Client: The target is a clostridial Hpt domain-containing protein: MKENLVKLQNWGCDVEGALPRLINDEDFLLECIEQVSGDPAFEALGECLEKKDTEGAFEAAHSLKGIIANTGITPLFDIIVKIVEPLRLGEADGLEAYYKELLEKRSELQKVLGE

The starting nanobody, numbered sequentially, is: QVQLQESGGGLVQAGGSLRLTCALSERSSSIRTMGWFRQPPGKEREFVASLSLRTGSTHYTDSVKGRFTISRDNAENTLYLQMNSLKTEDTAVYYCAAVGLLRGGGLEIIFYWGQGTQVTVSS

A model of the two together, with the target as the first chain:
Amino acid sequence: MKENLVKLQNWGCDVEGALPRLINDEDFLLECIEQVSGDPAFEALGECLEKKDTEGAFEAAHSLKGIIANTGITPLFDIIVKIVEPLRLGEADGLEAYYKELLEKRSELQKVLGE
Amino acid sequence: QVQLQESGGGLVQAGGSLRLTCALSERSSSIRTMGWFRQPPGKEREFVASLSLRTGSTHYTDSVKGRFTISRDNAENTLYLQMNSLKTEDTAVYYCAAVGLLRGGGLEIIFYWGQGTQVTVSS
């Protein structure tokens, strides 16, 4: 296993679960995780929450949940589900703390990737 | 639409060799990885080998290391599996597979399978 994937696994990624979906291509998994860490939906979610645009926030959060799940980034997944489910019901209040937590975990991921 | 077609299977004696071929119906920049899987009689389909189309990196299951080589011909959109020193336990239906990203979406992952080619290794 490549050194970067070992670091990601130690941080909390489900590398063993994600690799089969990518025919065990470690380079492709790293590419995907790097792309998730920089996905514009992170900023779009924050903008929508600030504007109280619940439909936009749901679309951004739902997009993030899908790409996080496909790449095995469990530390982000555990937070994004707490954001997606209230938004599915049209409830945007009280999500700012989860969003802050999401960004803190994204920053941790970026440090593991050496960004 | 991407389609995968395997060929090169057959009956071979233990110690022999076969070369499997997988033709892609079209070149697609969205495909990132290609590989081979196999399904032995009465068992689940298992991973054999993979090739990164971006980096050329390869990965093999332990039981085929040193005997099987995955490669491709970029000009012909063709993936190969060279199988040497074949054993009776290599008997299986061999499947070509590809995985990539759907164009125009975020990280939507798309997986393609071939129909399979039979390899039978007799003692």

Consultant: Every structure and binding outcome here is a prediction, with no measurement behind it.

Client: What happens to binding with S50Y+T55V+A98D? The binder's Ser50 rests on target Ile23 and hydrogen-bonds to its backbone, Thr55 hydrogen-bonds to target Asp27, and Ala98 grazes Ile23.

Consultant: Predicted binding deteriorates sharply, and no reliable pose emerges. Val55 cannot make threonine's hydrogen bond, and Asp98 may bring a charge against hydrophobic Ile23, but no single change can be blamed.

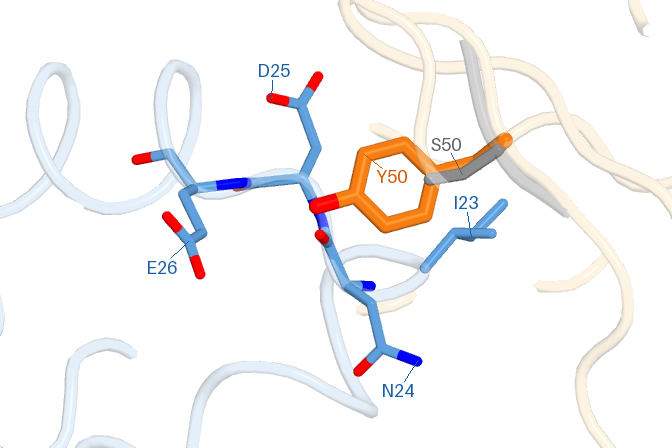
S50Y overlaid on the earlier pose near target Ile23, Asn24 and Asp25, with the old side chain gray, the new one orange and target residues blue. Throughout, dashed lines are the polar contacts of just the one model drawn; only those that persist from model to model count as bonds in the text.

Client: What is S50F+S52T+G100K likely to do? Ser50 holds target Ile23, Ser52 hydrogen-bonds to target Asp25, and Gly100 brushes target Phe28.

Consultant: Likely diminish binding greatly. The candidate has no dependable placement, so contacts explain nothing. A long, charged lysine may fit poorly beside Phe28, though all three changes add bulk.

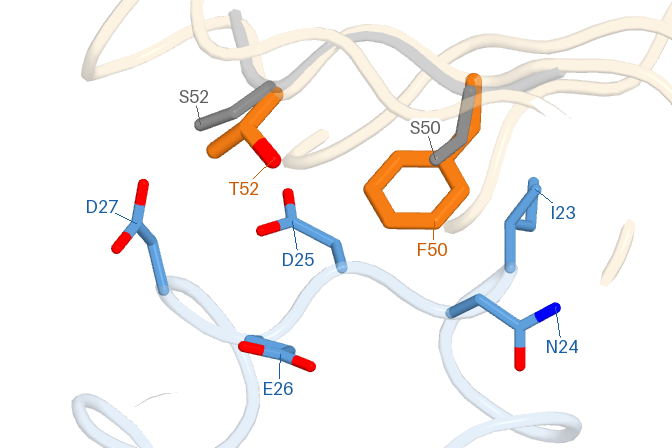
S50F and S52T overlaid on the earlier pose, near target Ile23 through Asp27.

Client: Would you keep or drop S50W+V99Y? Ser50 meets target Ile23, and Val99 in CDR3 nestles against target Leu22, Ile23 and Phe28.

Consultant: Drop it; predicted binding suffers badly, with no credible complex. Two large rings arriving around Ile23 could overcrowd a snug site.

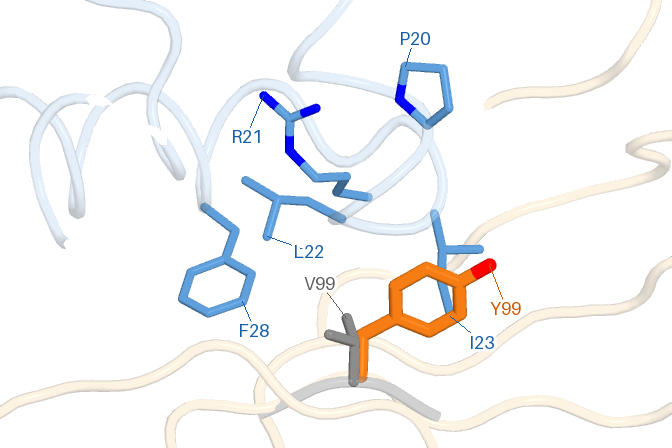
V99Y overlaid on the earlier pose, near target Leu22, Ile23 and Phe28.

Client: Is R32G+L101I favourable? The binder's Arg32 forms a salt bridge with target Glu31, and both it and Leu101 lean on target Phe28.

Consultant: No, it is predicted to be strongly unfavourable. Ile101 keeps Phe28 and adds target Cys32, and the binder's Arg54 settles against Glu31, but Gly32 only skims target Asp25 and Phe28. Losing arginine's charge and packing together is the likelier cause.

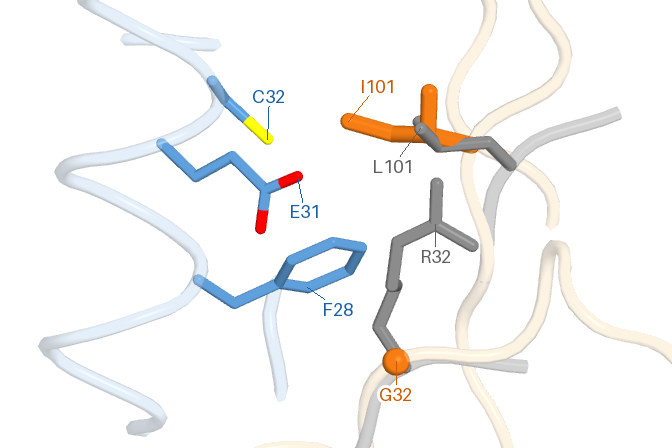
R32G and L101I beside target Phe28, Glu31 and Cys32.

Client: Should G35Y+A97Q+G100V go into affinity maturation? The binder's Gly35 and Ala97 lightly touch target Ile23, and Gly100 lightly touches target Phe28.

Consultant: No; it seems to undermine predicted binding severely, leaving the pose uncertain. These small residues may matter for the room they leave, which all three replacements take up.

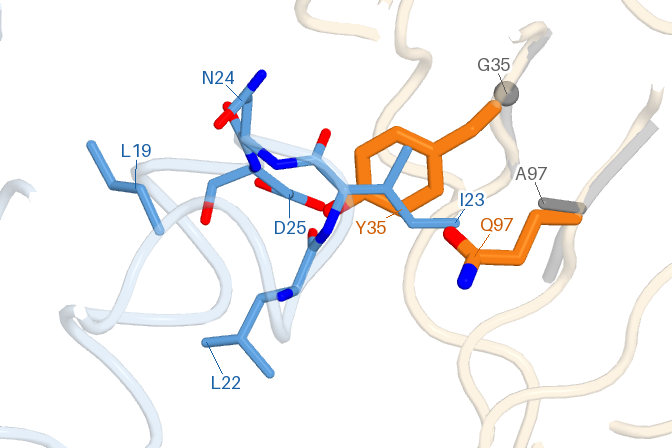
G35Y and A97Q overlaid on the earlier pose, near target Leu22, Ile23 and Asn24.

Client: Is R32Q+G35T+L107Q likely to be harmful? Arg32 engages target Phe28 and Glu31, Gly35 borders target Ile23, and Leu107 lies against target Cys32, Gln35, Val36 and Ile67.

Consultant: Yes, likely very harmful, and no convincing pose remains. The candidate removes a positive charge, fills the space by Ile23 and puts an amide on a largely hydrophobic patch. Any of these might contribute.

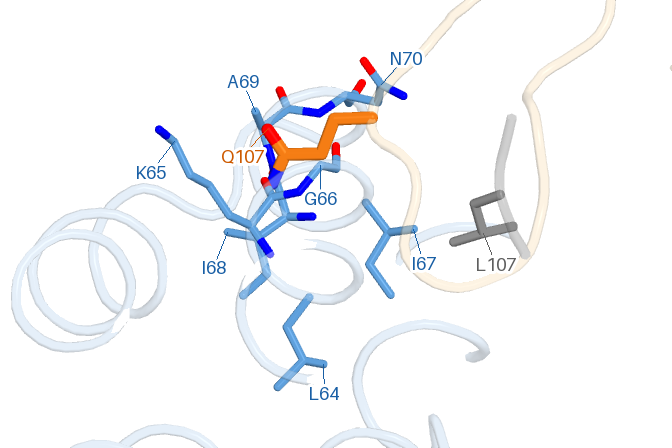
L107Q overlaid on the earlier pose, near target Ile67 and Asn70.

Client: What happens with G35L alone, where the binder's glycine just reaches target Ile23?

Consultant: Binding probably deteriorates drastically, again without a trustworthy pose. This isolates the position: even a hydrophobic side chain is rejected. I infer that Ile23 needs the hollow that glycine leaves, which could also explain the Tyr35 and Thr35 candidates.

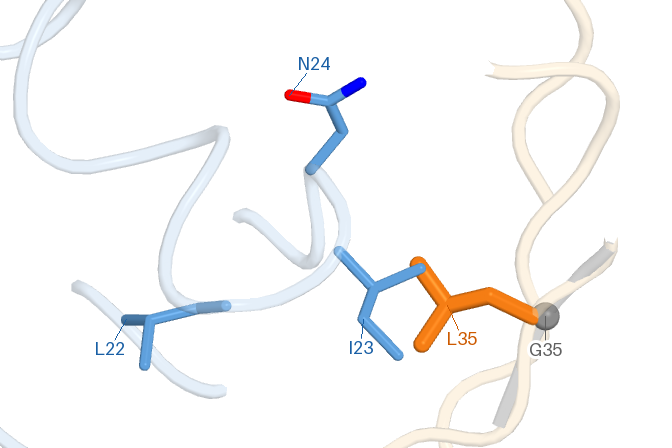
G35L overlaid on the earlier pose, near target Leu22, Ile23 and Asn24.

Client: What is I109F likely to do? Ile109 in CDR3 rests on target Leu22.

Consultant: Likely enhance binding, so this becomes the template. Phe109 keeps Leu22 and also reaches target Phe28, Cys32 and Asn70. The ring probably covers hydrophobic surface that isoleucine leaves open in this setting.

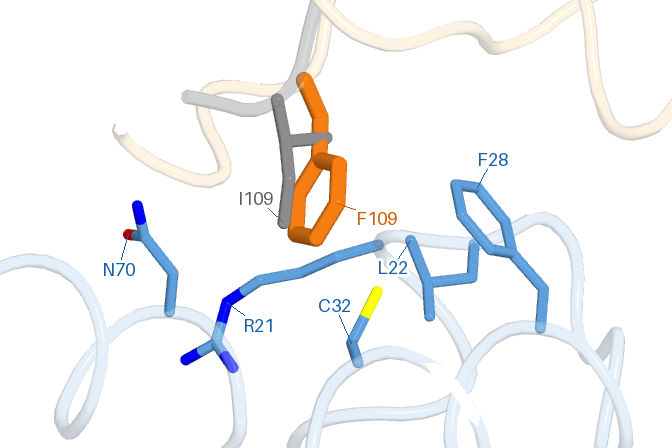
I109F among target Leu22, Phe28, Cys32 and Asn70.

Client: Keep or drop T33D? Thr33 in CDR1 sits against target Asp25 and hydrogen-bonds to it.

Consultant: Drop it; predicted binding falls steeply and the pose becomes unreliable. A hydroxyl that can donate a hydrogen bond gives way to a carboxylate, which probably repels Asp25.

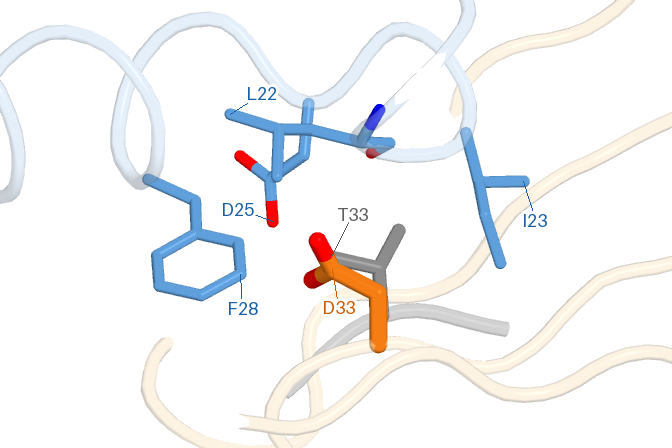
T33D near target Ile23, Asp25 and Phe28.

Client: Is L101F+L107V+F109S favourable? Leu101 touches target Phe28. Leu107 contacts target Cys32, Gln35 and Ile67, with a backbone hydrogen bond to Asn70. Phe109 spans target Leu22, Phe28, Cys32 and Asn70.

Consultant: No, the prediction is unfavourable. Phe101 extends to target Glu31, Cys32 and Gln35. However, Val107 trades Cys32 and the hydrogen bond for target Val36, and Ser109 scarcely reaches Leu22. The hydrophobic coverage lost at 109 plausibly outweighs the gain at 101.

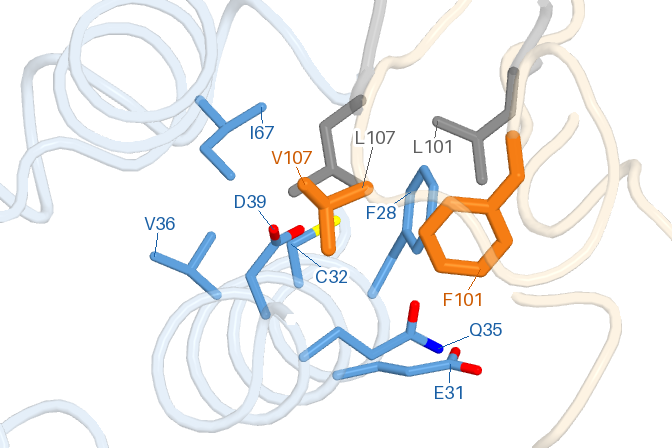
L107V and L101F near target Phe28, Cys32, Gln35, Val36 and Ile67.

Client: Should V99Q go forward? In the template, Val99 presses against target Leu22 and Ile23.

Consultant: No; it seems to weaken predicted binding. Gln99 keeps both, adds target Phe28 and hydrogen-bonds to the backbone of target Arg21. Yet the binder loses Ser52's bond to Asp25, Arg54's salt bridge to Glu31 and Leu107's bond to Asn70. The longer, polar side chain may shift the whole fit.

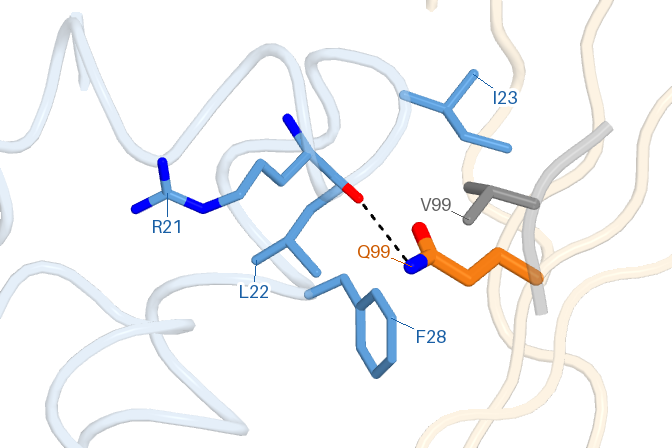
V99Q beside target Arg21, Leu22, Ile23 and Phe28.

Client: Is T33S+G106N+F109Y likely to be harmful? Thr33 bonds to target Asp25, Gly106 brushes target Ile67 and Asn70, and Phe109 covers target Leu22, Phe28, Cys32 and Asn70.

Consultant: Yes, likely harmful. Ser33 preserves its bond, and Asn106 only grazes Ile67. Tyr109 hydrogen-bonds to Asn70's backbone but leaves Phe28 and Cys32, while the binder's Ser52 loses Asp25 and Phe111 loses Ile23. Tyrosine's hydroxyl may pull the ring off the hydrophobic patch, though its effect isn't isolated.

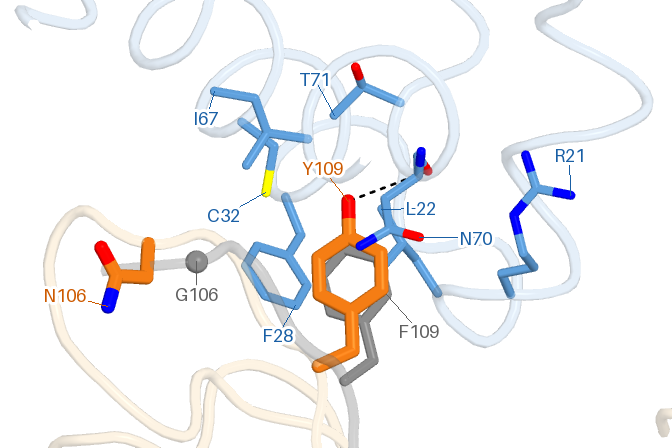
F109Y and G106N near target Leu22, Phe28, Cys32, Ile67 and Asn70.

Client: What happens with G35V+T55A+L107F? Gly35 adjoins target Ile23, Thr55 bonds to target Asp27, and Leu107 meets target Cys32, Gln35, Ile67 and Asn70.

Consultant: Binding probably deteriorates heavily, with no well-defined complex. Filling the space at binder position 35 could be enough, as it is with leucine, so this says little about the other changes.

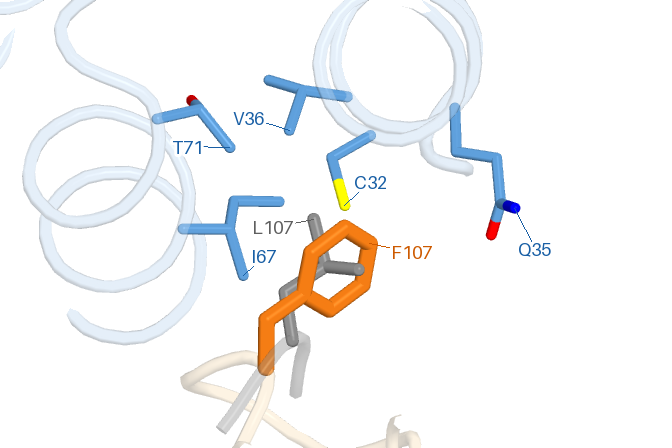
L107F near target Cys32, Gln35, Val36 and Ile67.

Client: What is S52N+F111E likely to do? Ser52 hydrogen-bonds to target Asp25, and Phe111 lies on target Arg21 and Ile23.

Consultant: Likely nothing much, so the template stays. Asn52 keeps the bond and nestles against Asp25, while Glu111 hardly reaches Arg21 and forms no salt bridge. The binder's Ser57 loses target Asp27, but Thr33 picks up Ile23 and Phe109 picks up Arg21. Gains and losses may cancel.

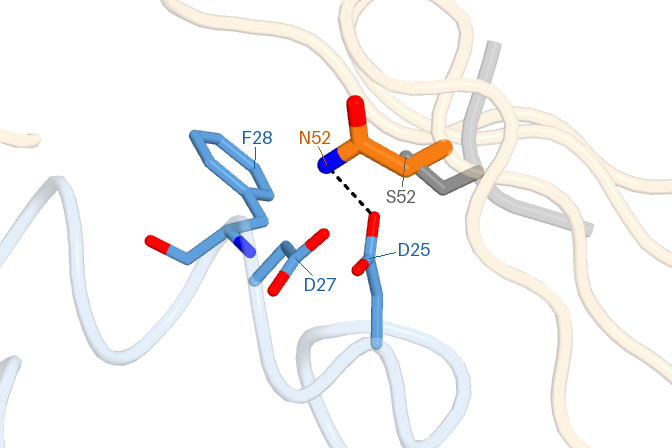
S52N beside target Asp25, Asp27 and Phe28.

Client: Keep or drop T55S+G106Y+F109I? Thr55 touches and bonds to target Asp27, Gly106 skims target Ile67 and Asn70, and Phe109 sits on target Leu22, Phe28, Cys32 and Asn70.

Consultant: Keep it; predicted binding improves, and it is now the template. Ser55 retains its hydrogen bond. Tyr106 reaches a fresh target patch of Ala41, Glu59, Ala60 and Ser63. The restored Ile109 contacts Leu22, Cys32 and Ile67, while Leu107 gives up Cys32 and its bond to Asn70. A broad ring lying over small helical side chains is a plausible source of the gain, but the changes come together.

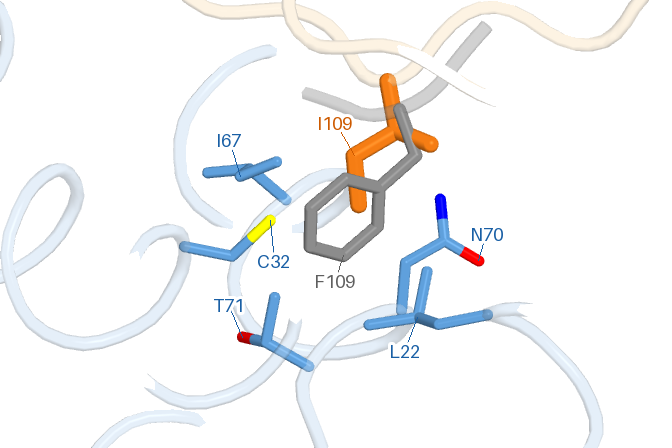
F109I near target Leu22, Cys32 and Ile67, with the old binder overlaid on the new pose.

Client: Is T33A+L101M favourable? Thr33 bonds to target Asp25, and Leu101 now spans target Phe28, Glu31, Cys32 and Gln35.

Consultant: No, it is predicted to be unfavourable. Met101 keeps the same partners. Ala33 touches target Ile23 and Asp25 but cannot make the hydrogen bond, and the binder's Ser52 loses its own bond to Asp25. Leaving that carboxylate short of donors is my likeliest explanation.

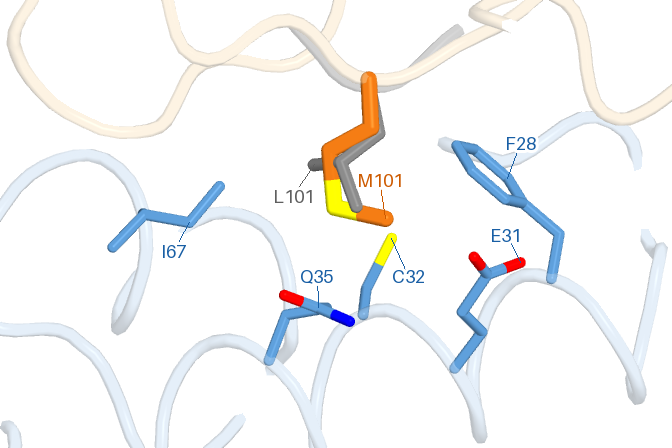
L101M beside target Phe28, Glu31, Cys32 and Gln35.

Client: Should S50Y+G105R go forward? Ser50 contacts target Ile23 and bonds to its backbone, while Gly105 has no lasting target contact.

Consultant: Yes; it seems to boost predicted binding and becomes the template. Tyr50 lies across target Ile23, Asn24 and Asp25, and Arg105 forms a salt bridge with target Glu59. Tyr106 adds target Pro40 and Ala44, and Leu107's backbone bonds to target Asp39. Together these apparently outweigh the loss of the hydrogen bonds from binder positions 50, 52 and 55. The earlier poor prediction with S50Y may therefore reflect its companion changes or the different template.

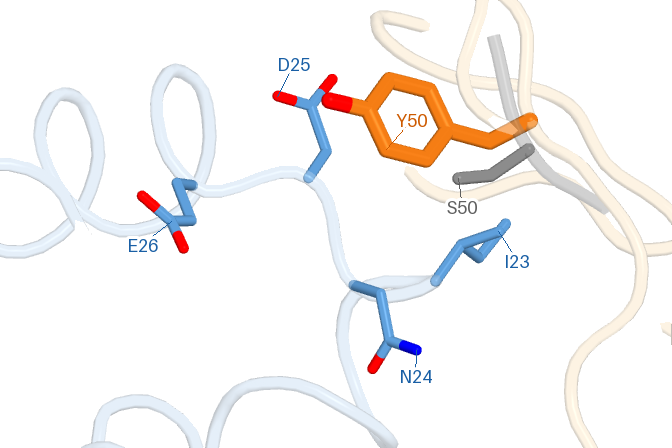
S50Y beside target Ile23, Asn24, Asp25 and Glu26.

Client: Is R103D likely to be harmful? Arg103 in CDR3 hydrogen-bonds to target Gln35.

Consultant: No, likely neutral, and the template stays. Asp103 makes no persistent contact. The binder's Leu101 loses Glu31 and Leu107 loses Val36, while Tyr106 regains Glu59. Arginine's bond is probably peripheral and worth little.

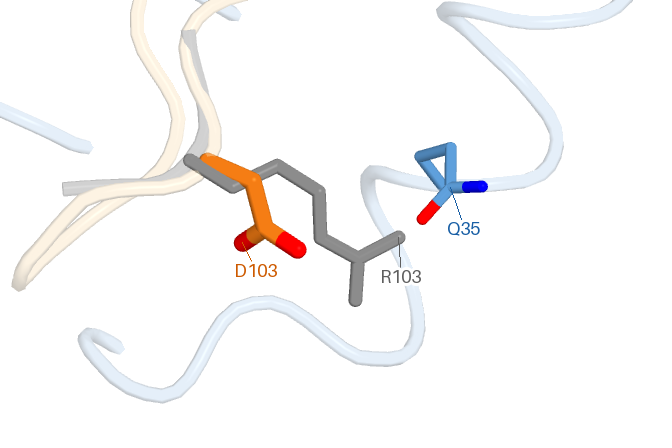
R103D beside target Gln35.

Client: Which design comes out best overall?

Consultant: The one carrying S50Y+T55S+G105R+G106Y, with position 109 back at isoleucine. It is predicted to bind far better than the start, with a confidently modelled interface: QVQLQESGGGLVQAGGSLRLTCALSERSSSIRTMGWFRQPPGKEREFVAYLSLRSGSTHYTDSVKGRFTISRDNAENTLYLQMNSLKTEDTAVYYCAAVGLLRGRYLEIIFYWGQGTQVTVSS

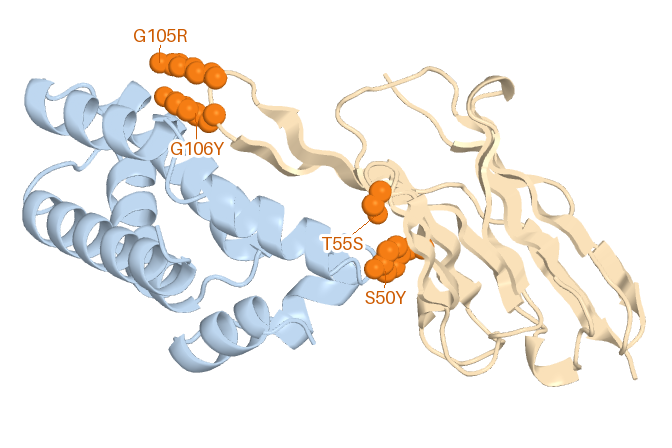
The final complex, with the target pale blue, the binder pale orange and side chains that differ from the start as orange spheres.

Client: So what does this target want from a binder?

Consultant: The predictions favour a close hydrophobic fit around target Leu22, Ile23 and Phe28. The binder's Phe37, Phe47, Tyr50 and compact Val99 surround Ile23, with Gly35 apparently leaving it room. Leu101, Leu107 and a hydrophobic residue at 109, isoleucine or phenylalanine depending on its neighbours, extend the coverage over target Cys32, Val36 and Ile67. Tyr106 adds the patch around target Ala41 and Ala60.

Around that core, they favour partners for the target's acids: the binder's Thr33 donating a hydrogen bond to Asp25, Arg32 and Arg54 facing Glu31, and Arg105 facing Glu59. Binder positions 52, 103 and 111 look more forgiving.

They argue against any side chain at binder position 35, an acid at 33 and a longer polar residue at 99. Less certainly, since these changes come in combinations, they disfavour removing Arg32, enlarging the small residues at 97, 98 and 100, and making 107 or 109 polar.